Biochemist: The target is a DUF2203 family protein from bacteria, with this sequence: MAEYKTKRIFTYEEALEALPQVQKITTEAIQEISVLAAQIFALRDEDQKKRYEKQQAVIVNNWVQTLEQMGCEVKGLWLVDFDNGEGYYCWQYPESNLEYFHGYTEGFAGRSKLF
The binder is an antibody Fv, heavy chain then light chain: VH: DVQLQESGPSLVKPSQTLSLTCSVTGDSLSVRAVSWIRKFPGNRLEYMGYVTRRGKTNYNPSLKSRISITRDTSKNQYYLDLNSVTTEDTATYYCANSRLDYWGQGTLVTVSA VL: DIVLTQSPATLSVTPGNSVSLSCRASQSIGNILHWYQQKSHESPRLLIKAAFIRESGIPSRFSGSGSGTDFTLSINSVETEDFGMYFCQQGDSSPLTFGGGTKLEIK

Predicted structure:
């Protein structure tokens, strides 16, 4: 059931194994959002702009849901946290590696390098 | 489902230690850390700090000299101690999980001579 | 500490009308801003995380927007169960801080 994945604890190695898929899913969502953003910028019809903005919201919600089903936590666009039982390994698009950690409430600004 | 519930005295005298317990029931292993938050008269909320199941703590610097948050994982209980209280520590105290999406119902603690 | 300023302090509305609540941060927090509802004699309830992501079970009439320093919670067609306090909370920097709240009350 999906509930097991939403309660996942990651070792660093498990988070590194998941990272390529997290990066792929995030890149695809950003690309889809960017296409719609270009279409919205060219539009003058406010009703049509709203329909495209609703489609962007669906893409974001699907991105969140997919990452949460993998056991990750979304803390913002495009921020993904991996719970290790003491805090989070922290990744932000477009970082190429998993290099940061922060405690449960220290926040993104309080993250520090692991290595 | 996770449930958190605060317990402890409702009245504490100035200069004493305020001590509260947060009991976690249901899916208690899903709670990675417990936070304490208080709401003052006048609706101001203050984040106090957390403790993880392994005992790592992080405290609001404004409280760091007076606060201790501990746990007993065998009982699924988490404890708040706030030393040297004054009337300004009168508040409703909540415990919550680290995501702040599951909160206890809160307990009012009055500090009065 | 990051100060979150909510305005207005009180907002009176007739059910069925729409409202917007403001939260302003003293420095940029990206979109790491969360919204809570607290009704009388209840604990806070998380509504919106990360400025715009609705929590599971939250009605679609609630929506959030903003990034950086300026954030908005919108409630389309306010219902009677929506009256109460609304707080914003930043998760970008320690210590976590909350706004002073907006009271939504019946007009």
How does this starting design sit? Residue numbers here simply count along each chain.

Structural biologist: One caution covers everything that follows: the structures and the binding effects are computed predictions, and nothing has been measured in a laboratory. In the model, the heavy chain covers target loops. Heavy Tyr50 packs on Tyr104, Thr105 and Glu106 and hydrogen-bonds to Glu106, heavy Arg32 reaches Lys7, Ile9 and Tyr104, and heavy Arg99 forms a salt bridge with Glu73. The light chain leans on a helix and a strand: Phe52 on Val60 and Leu77, Ile53 on Val64, Ile32 on Leu79, and Lys49 in a salt bridge with Glu68. Light Asp92 pairs backbone to backbone with target Phe108 and Ala109.

Biochemist: Take light Phe52Tyr, in CDR-L2. What does adding a hydroxyl to that ring do?

Structural biologist: This mutant is predicted to bind about as tightly as the starting design, which stays the running best. Phe52 touches target Val60 and Leu77; Tyr52 keeps only Leu77. The ring survives, which may be why little changes.

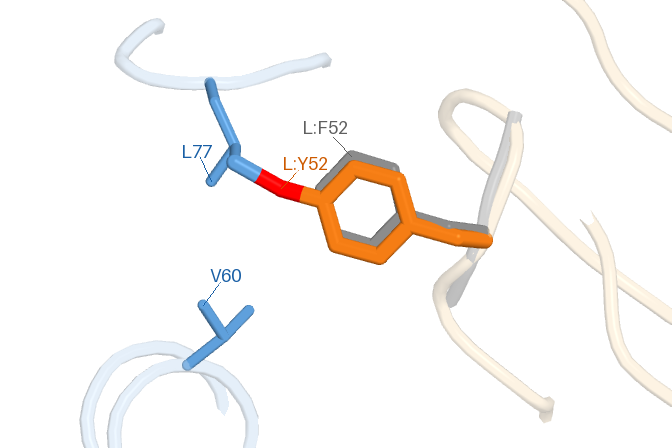
Light Phe52Tyr with target residues Val60 and Leu77; the old side chain is gray, the new one orange and the target blue. Throughout, dashed lines are the polar contacts of just the one model drawn; the text follows the consensus of the predictions, so the two can differ.

Biochemist: And light Ser94Gly, in CDR-L3, which removes a side chain altogether?

Structural biologist: It is predicted to bind more tightly, so Gly94 is carried forward in the running best. Ser94 only grazes target Thr105 and Glu106, whereas Gly94 forms a backbone-to-backbone hydrogen bond with Glu106. Glycine's small size and flexibility probably help the loop settle there. The gain comes even though heavy Arg32 loses its packing on Tyr104.

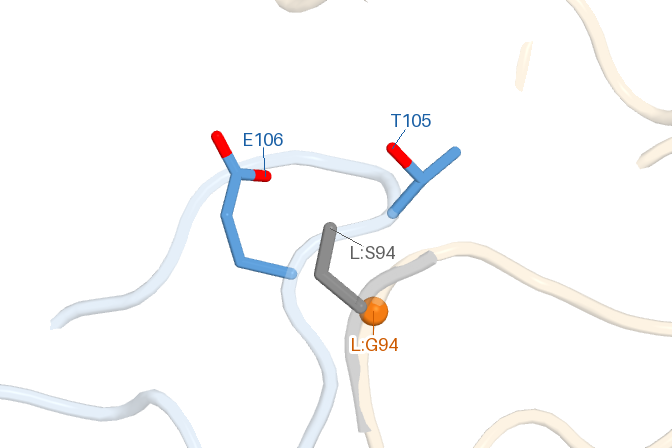
Light Ser94Gly with target residues Thr105 and Glu106.

Biochemist: On the heavy chain, consider Lys56Arg in CDR-H2, one positive side chain for another.

Structural biologist: The prediction shows no real difference, and the running best keeps Lys56. The lysine side chain hydrogen-bonds to the backbone of target Glu86; Arg56 packs on Glu86 instead, and heavy Tyr50 gains packing on Glu106. Both side chains are long and positive beside an acidic residue, which plausibly makes them interchangeable.

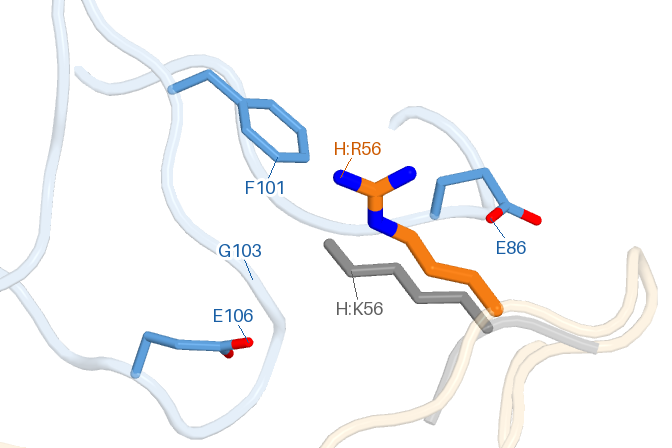
Heavy Lys56Arg with target residues Glu86, Phe101, Gly103 and Glu106.

Biochemist: What about light Asn31Thr, in CDR-L1?

Structural biologist: The mutant comes out ahead in the prediction, and Thr31 joins Gly94 in the running best. Either side chain hydrogen-bonds to the backbone of target Leu77, so the local contact is unchanged. Heavy Tyr50 also picks up packing on Glu106, but that is some distance away, and the contacts don't really explain the gain.

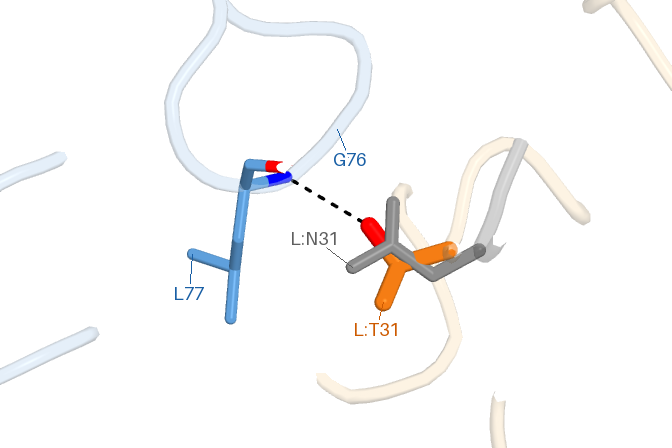
Light Asn31Thr with target residues Gly76 and Leu77.

Biochemist: Now a pair on the heavy chain: Arg32Asn in CDR-H1 plus Tyr50Phe in CDR-H2.

Structural biologist: Together they are predicted to bind far more weakly, and neither is kept. Arg32 packs on target Lys7, Ile9, Gly85 and Tyr104; Asn32 retains only Ile9. Tyr50 hydrogen-bonds to Glu106 and to the backbone of Tyr104, and Phe50, lacking the hydroxyl, loses both bonds while still packing on Tyr104 and Thr105. Nearby, heavy Lys56 loses its bond to Glu86, and heavy Asn58 trades Glu106 for Thr105. Lost polar contacts probably contribute, but this mutant can't say which replacement does the damage.

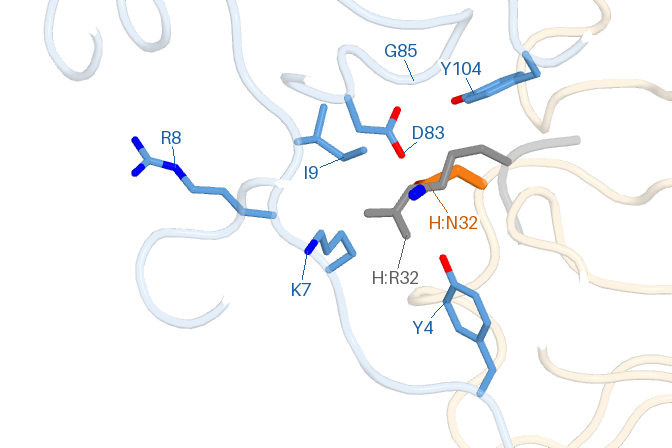
Heavy Arg32Asn with target residues Tyr4, Lys7, Arg8, Ile9, Asp83, Gly85 and Tyr104.

Biochemist: Another pair, this time on the light chain: Phe52Thr in CDR-L2 plus Asp92Tyr in CDR-L3.

Structural biologist: That pair is predicted to bind more tightly, so Thr52 and Tyr92 both enter the running best. Thr52 gives up Phe52's packing on target Leu77 and has no steady contact of its own. Tyr92 keeps the backbone pairing with Phe108 and Ala109 and adds side-chain packing on both. An aromatic ring suits that greasy patch better than a charged aspartate, a likely source of the gain, though the two replacements are not separated.

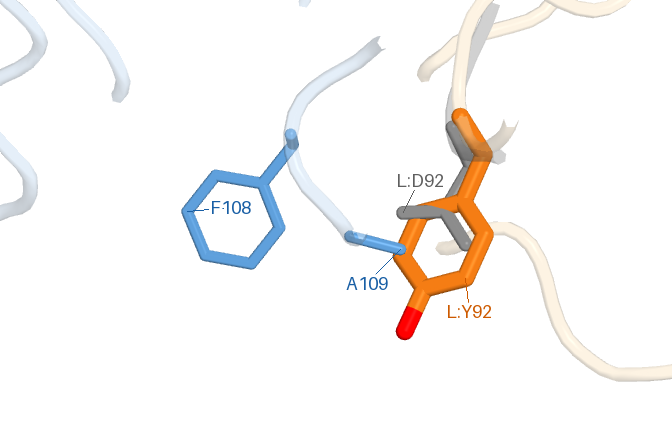
Light Asp92Tyr with target residues Phe108 and Ala109.

Biochemist: How does heavy Ala33Arg fare, putting a long charged side chain into CDR-H1?

Structural biologist: It comes out behind in the prediction, and Ala33 stays. Arg33 still packs on target Tyr104 and gains a hydrogen bond to Tyr88. Its neighbors pay: heavy Tyr50 loses its hydrogen bonds to Glu106 and the Tyr104 backbone, and heavy Arg32 loses Tyr104. The new bonds, including one from heavy Asn58 to Thr105, don't make up for that. The arginine's bulk may be what disturbs the surroundings.

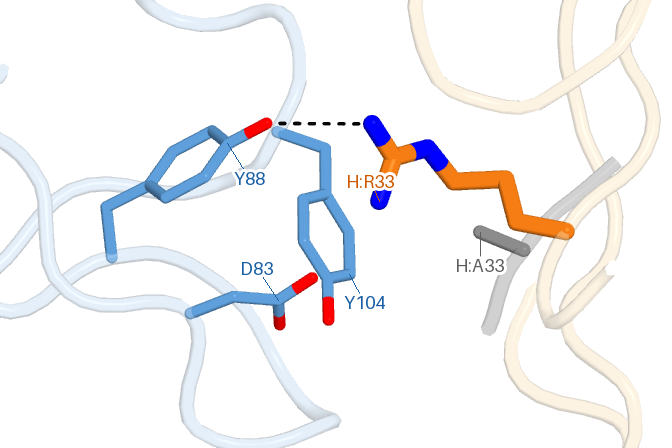
Heavy Ala33Arg with target residues Asp83, Tyr88 and Tyr104.

Biochemist: Heavy Arg54Trp in CDR-H2 and light Ser93Asp in CDR-L3 come together. What happens?

Structural biologist: Nothing much: the mutant is predicted to bind about as tightly as the running best, which is unchanged. Arg54 packs on target Glu86, while Trp54 merely brushes Gly85. Ser93 has only marginal contacts, and Asp93 packs on Ala109. A small loss and a small gain may offset each other, but the pair can't show that.

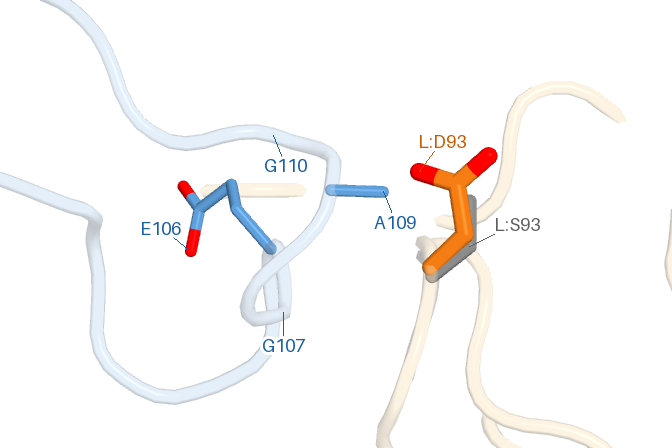
Light Ser93Asp with target residues Glu106, Gly107, Ala109 and Gly110.

Biochemist: Position 50 returns in heavy Asp27Ser plus Tyr50His. Does histidine serve there?

Structural biologist: The double mutant is predicted to bind more weakly, and neither replacement is kept. His50 holds target Thr105, by packing and a hydrogen bond, but loses Tyr50's contacts with Tyr104 and Glu106. Heavy Asn58 lets go of Glu106 too. Asp27, in CDR-H1, only skims Lys5 and Thr6, and Ser27 touches nothing steadily. Even a new salt bridge from heavy Arg32 to Asp83 doesn't rescue the result. Histidine's smaller reach is a plausible cause, but Asp27Ser is not ruled out.

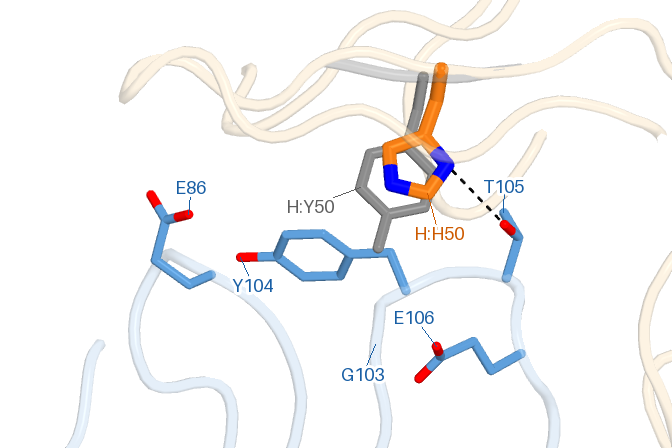
Heavy Tyr50His with target residues Glu86, Gly103, Tyr104, Thr105 and Glu106.

Biochemist: Then heavy Lys56Arg again, now with Ser98Glu in CDR-H3.

Structural biologist: The prediction puts this mutant level with the running best, so neither replacement is adopted. Arg56 forms a salt bridge with target Glu106. Glu98 still packs on Tyr104, as Ser98 does, but sits near Asp83, a like charge. Heavy Arg32 gains a salt bridge with Asp83, while light Ile53 loses Val60. Favorable and unfavorable charges may be balancing out.

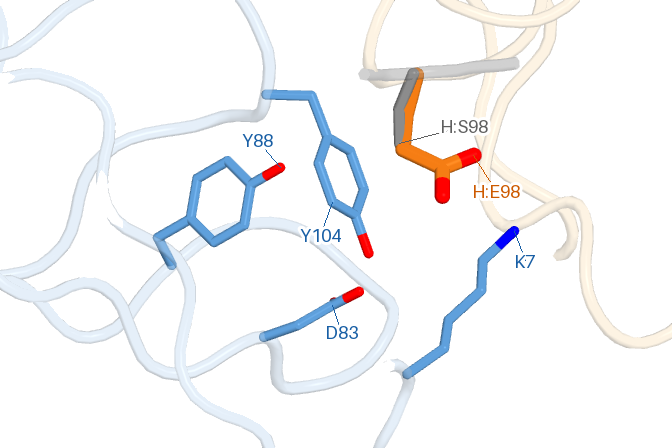
Heavy Ser98Glu with target residues Lys7, Asp83, Tyr88 and Tyr104.

Biochemist: What if light Ile32, in CDR-L1, is trimmed to alanine: Ile32Ala?

Structural biologist: That one comes out behind in the prediction, and Ile32 remains. The isoleucine packs on target Leu79 and Phe108; Ala32 barely meets Lys75. Light His34 and Ala50 also lose their packing on Lys75. Alanine is probably too small to fill this hydrophobic spot.

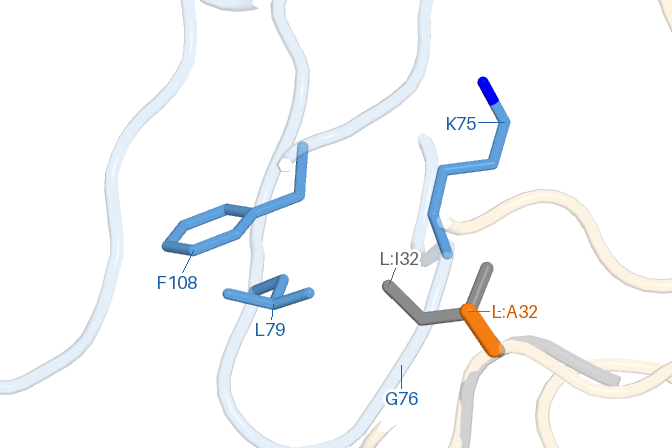
Light Ile32Ala with target residues Lys75, Gly76, Leu79 and Phe108.

Biochemist: Two positive charges go at once in heavy Arg32Ile plus light Lys49Val. What does the model say?

Structural biologist: It predicts binding about as tight as before, and the running best stands. Arg32's side chain hydrogen-bonds to the backbone of target Lys7 and packs on Ile9 and Tyr104; Ile32 packs on Tyr4. Lys49, a framework residue, gives up its salt bridge with Glu68, and Val49 hardly touches the target. The binder also shifts its position: heavy Arg53 gains contacts with Ile9 and Gly85, while heavy Tyr50 and Asn58 lose packing on Glu106. Those new contacts may compensate.

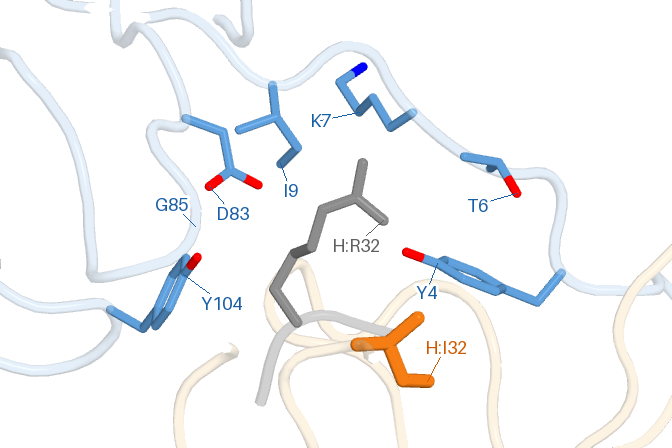
Heavy Arg32Ile with target residues Tyr4, Thr6, Lys7, Ile9, Asp83, Gly85 and Tyr104.

Biochemist: Heavy Arg32Val tests that position alone. Is the arginine needed?

Structural biologist: Apparently not: the mutant is predicted to bind about as tightly, though Arg32 stays in the running best. Val32 drops the hydrogen bond to the Lys7 backbone and the packing on Tyr104, but keeps target Ile9 and adds Gly85. A hydrophobic side chain beside Ile9 may be a fair exchange.

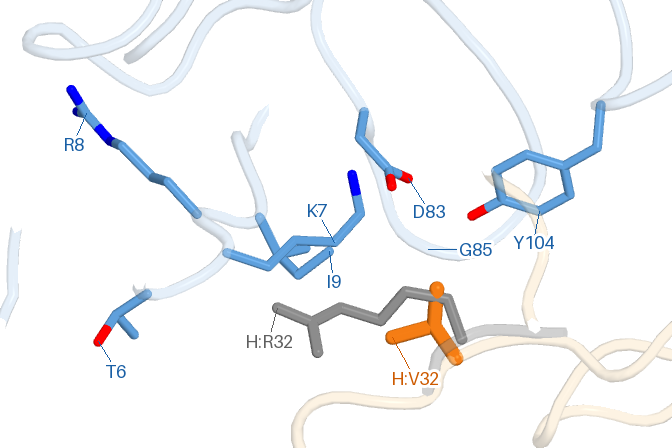
Heavy Arg32Val with target residues Thr6, Lys7, Arg8, Ile9, Asp83, Gly85 and Tyr104.

Biochemist: Heavy Lys56Arg appears once more, with light Gly91Leu in CDR-L3. Do the extra contacts pay?

Structural biologist: Not visibly; the prediction is a tie, and neither replacement is carried forward. Arg56 packs on target Glu86 and Phe101 and bridges to Glu106. Leu91 packs on Lys75, Thr105 and Gly107, where Gly91 makes only faint contact. Heavy Arg99 loses Lys7, but the contacts don't explain why so much added packing brings no gain.

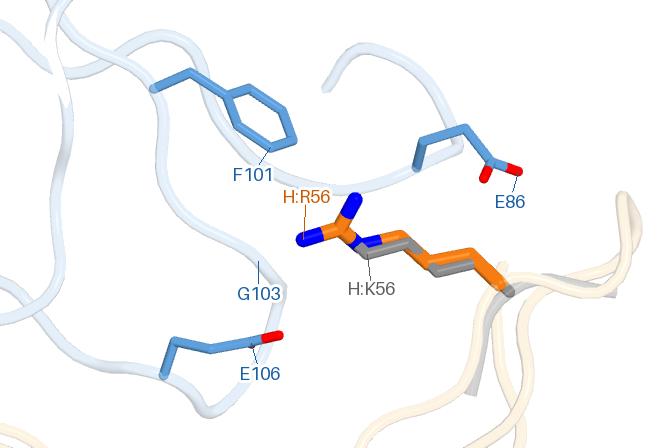
Heavy Lys56Arg, from the mutant with light Gly91Leu, with target residues Glu86, Phe101, Gly103 and Glu106.

Biochemist: And heavy Lys56Arg with light His34Tyr, in CDR-L1?

Structural biologist: Again the mutant is predicted to bind no better and no worse, and the running best is untouched. Arg56 makes its salt bridge with target Glu106. His34 packs on Lys75, but Tyr34 scarcely does, and light Ala50 and Ile53 lose Lys75 and Val60. The new charge pairing may offset those losses.

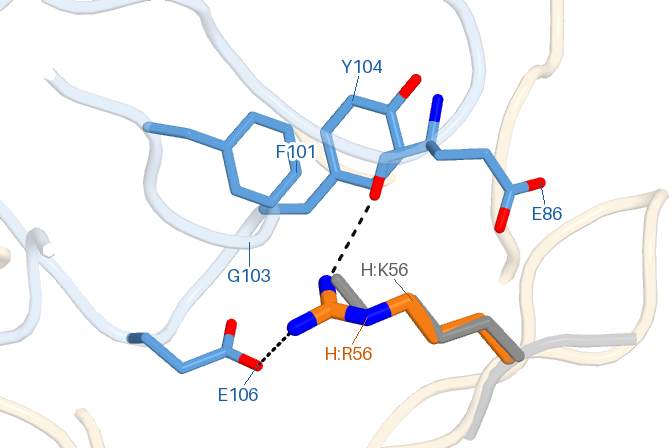
Heavy Lys56Arg, from the mutant with light His34Tyr, with target residues Glu86, Phe101, Gly103, Tyr104 and Glu106.

Biochemist: Light Ala50Glu, in CDR-L2, places a negative charge by target Lys75. Does that help?

Structural biologist: It is predicted to bind far more weakly, so Ala50 stays. On paper the site looks good: Glu50 packs on Lys75 and Gly76 and hydrogen-bonds to the Gly76 backbone. Elsewhere, light His34 loses Lys75, heavy Tyr50 loses packing on Glu106 and heavy Arg99 loses Lys7. Those losses go in the right direction, but the contacts don't account for so large a drop.

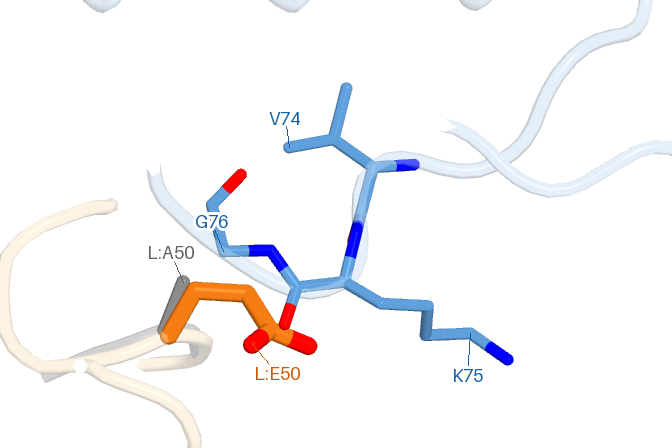
Light Ala50Glu with target residues Val74, Lys75 and Gly76.

Biochemist: How about light Leu96Ile, in CDR-L3?

Structural biologist: No meaningful change is predicted, and Leu96 stays. Both side chains pack on target Thr105, and they are alike in size and greasiness, which fits the result.

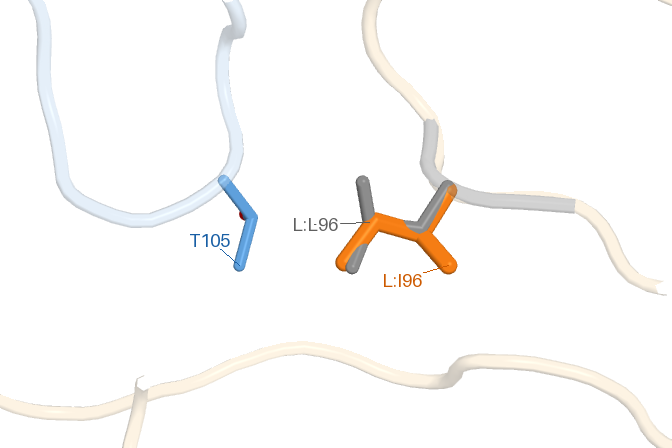
Light Leu96Ile with target residue Thr105.

Biochemist: Which design stands at the end?

Structural biologist: The one carrying light Asn31Thr, Phe52Thr, Asp92Tyr and Ser94Gly, with the heavy chain unchanged. It is predicted to bind far more tightly than the starting design.
Final design, heavy chain then light chain: VH: DVQLQESGPSLVKPSQTLSLTCSVTGDSLSVRAVSWIRKFPGNRLEYMGYVTRRGKTNYNPSLKSRISITRDTSKNQYYLDLNSVTTEDTATYYCANSRLDYWGQGTLVTVSA VL: DIVLTQSPATLSVTPGNSVSLSCRASQSIGTILHWYQQKSHESPRLLIKAATIRESGIPSRFSGSGSGTDFTLSINSVETEDFGMYFCQQGYSGPLTFGGGTKLEIK

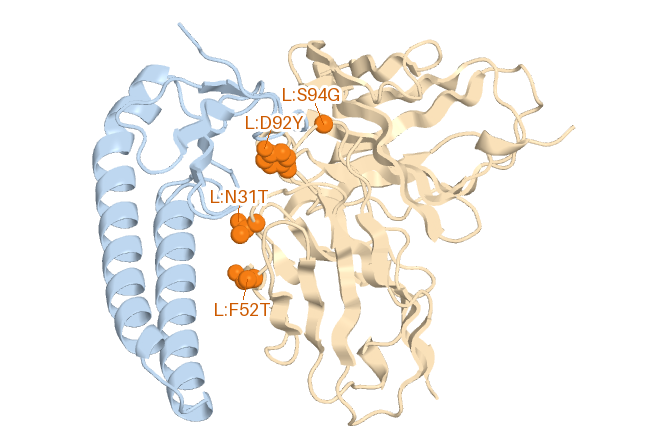
The whole final complex, with the target pale blue, the binder pale orange and the side chains that differ from the start as orange spheres.

Biochemist: So what does this target want from a binder?

Structural biologist: The predictions favor a light chain that fits closely around Phe108 and Glu106. Glycine at light 94 helps by itself, and so does threonine at light 31, which keeps the bond to the Leu77 backbone. An aromatic residue at light 92 looks good against Phe108 and Ala109, though it was only tried alongside Phe52Thr. Light 32 wants a bulky hydrophobic side chain, and light 96 accepts leucine or isoleucine.

On the heavy chain, tyrosine at 50 looks valuable because it both packs and hydrogen-bonds around Tyr104 and Glu106. Phenylalanine and histidine both came out behind there, but each arrived with another replacement, so the case is suggestive. Position 33 favors a small residue. Position 56 takes lysine or arginine equally well, beside Glu86 and Glu106. Position 32 tolerates valine, so its arginine is not essential.

What to avoid, on these predictions, is arginine at heavy 33, alanine at light 32 and, above all, glutamate at light 50, despite the lysine nearby. The wider lesson is that a new contact is no guarantee of tighter predicted binding: check what the neighboring residues lose in return.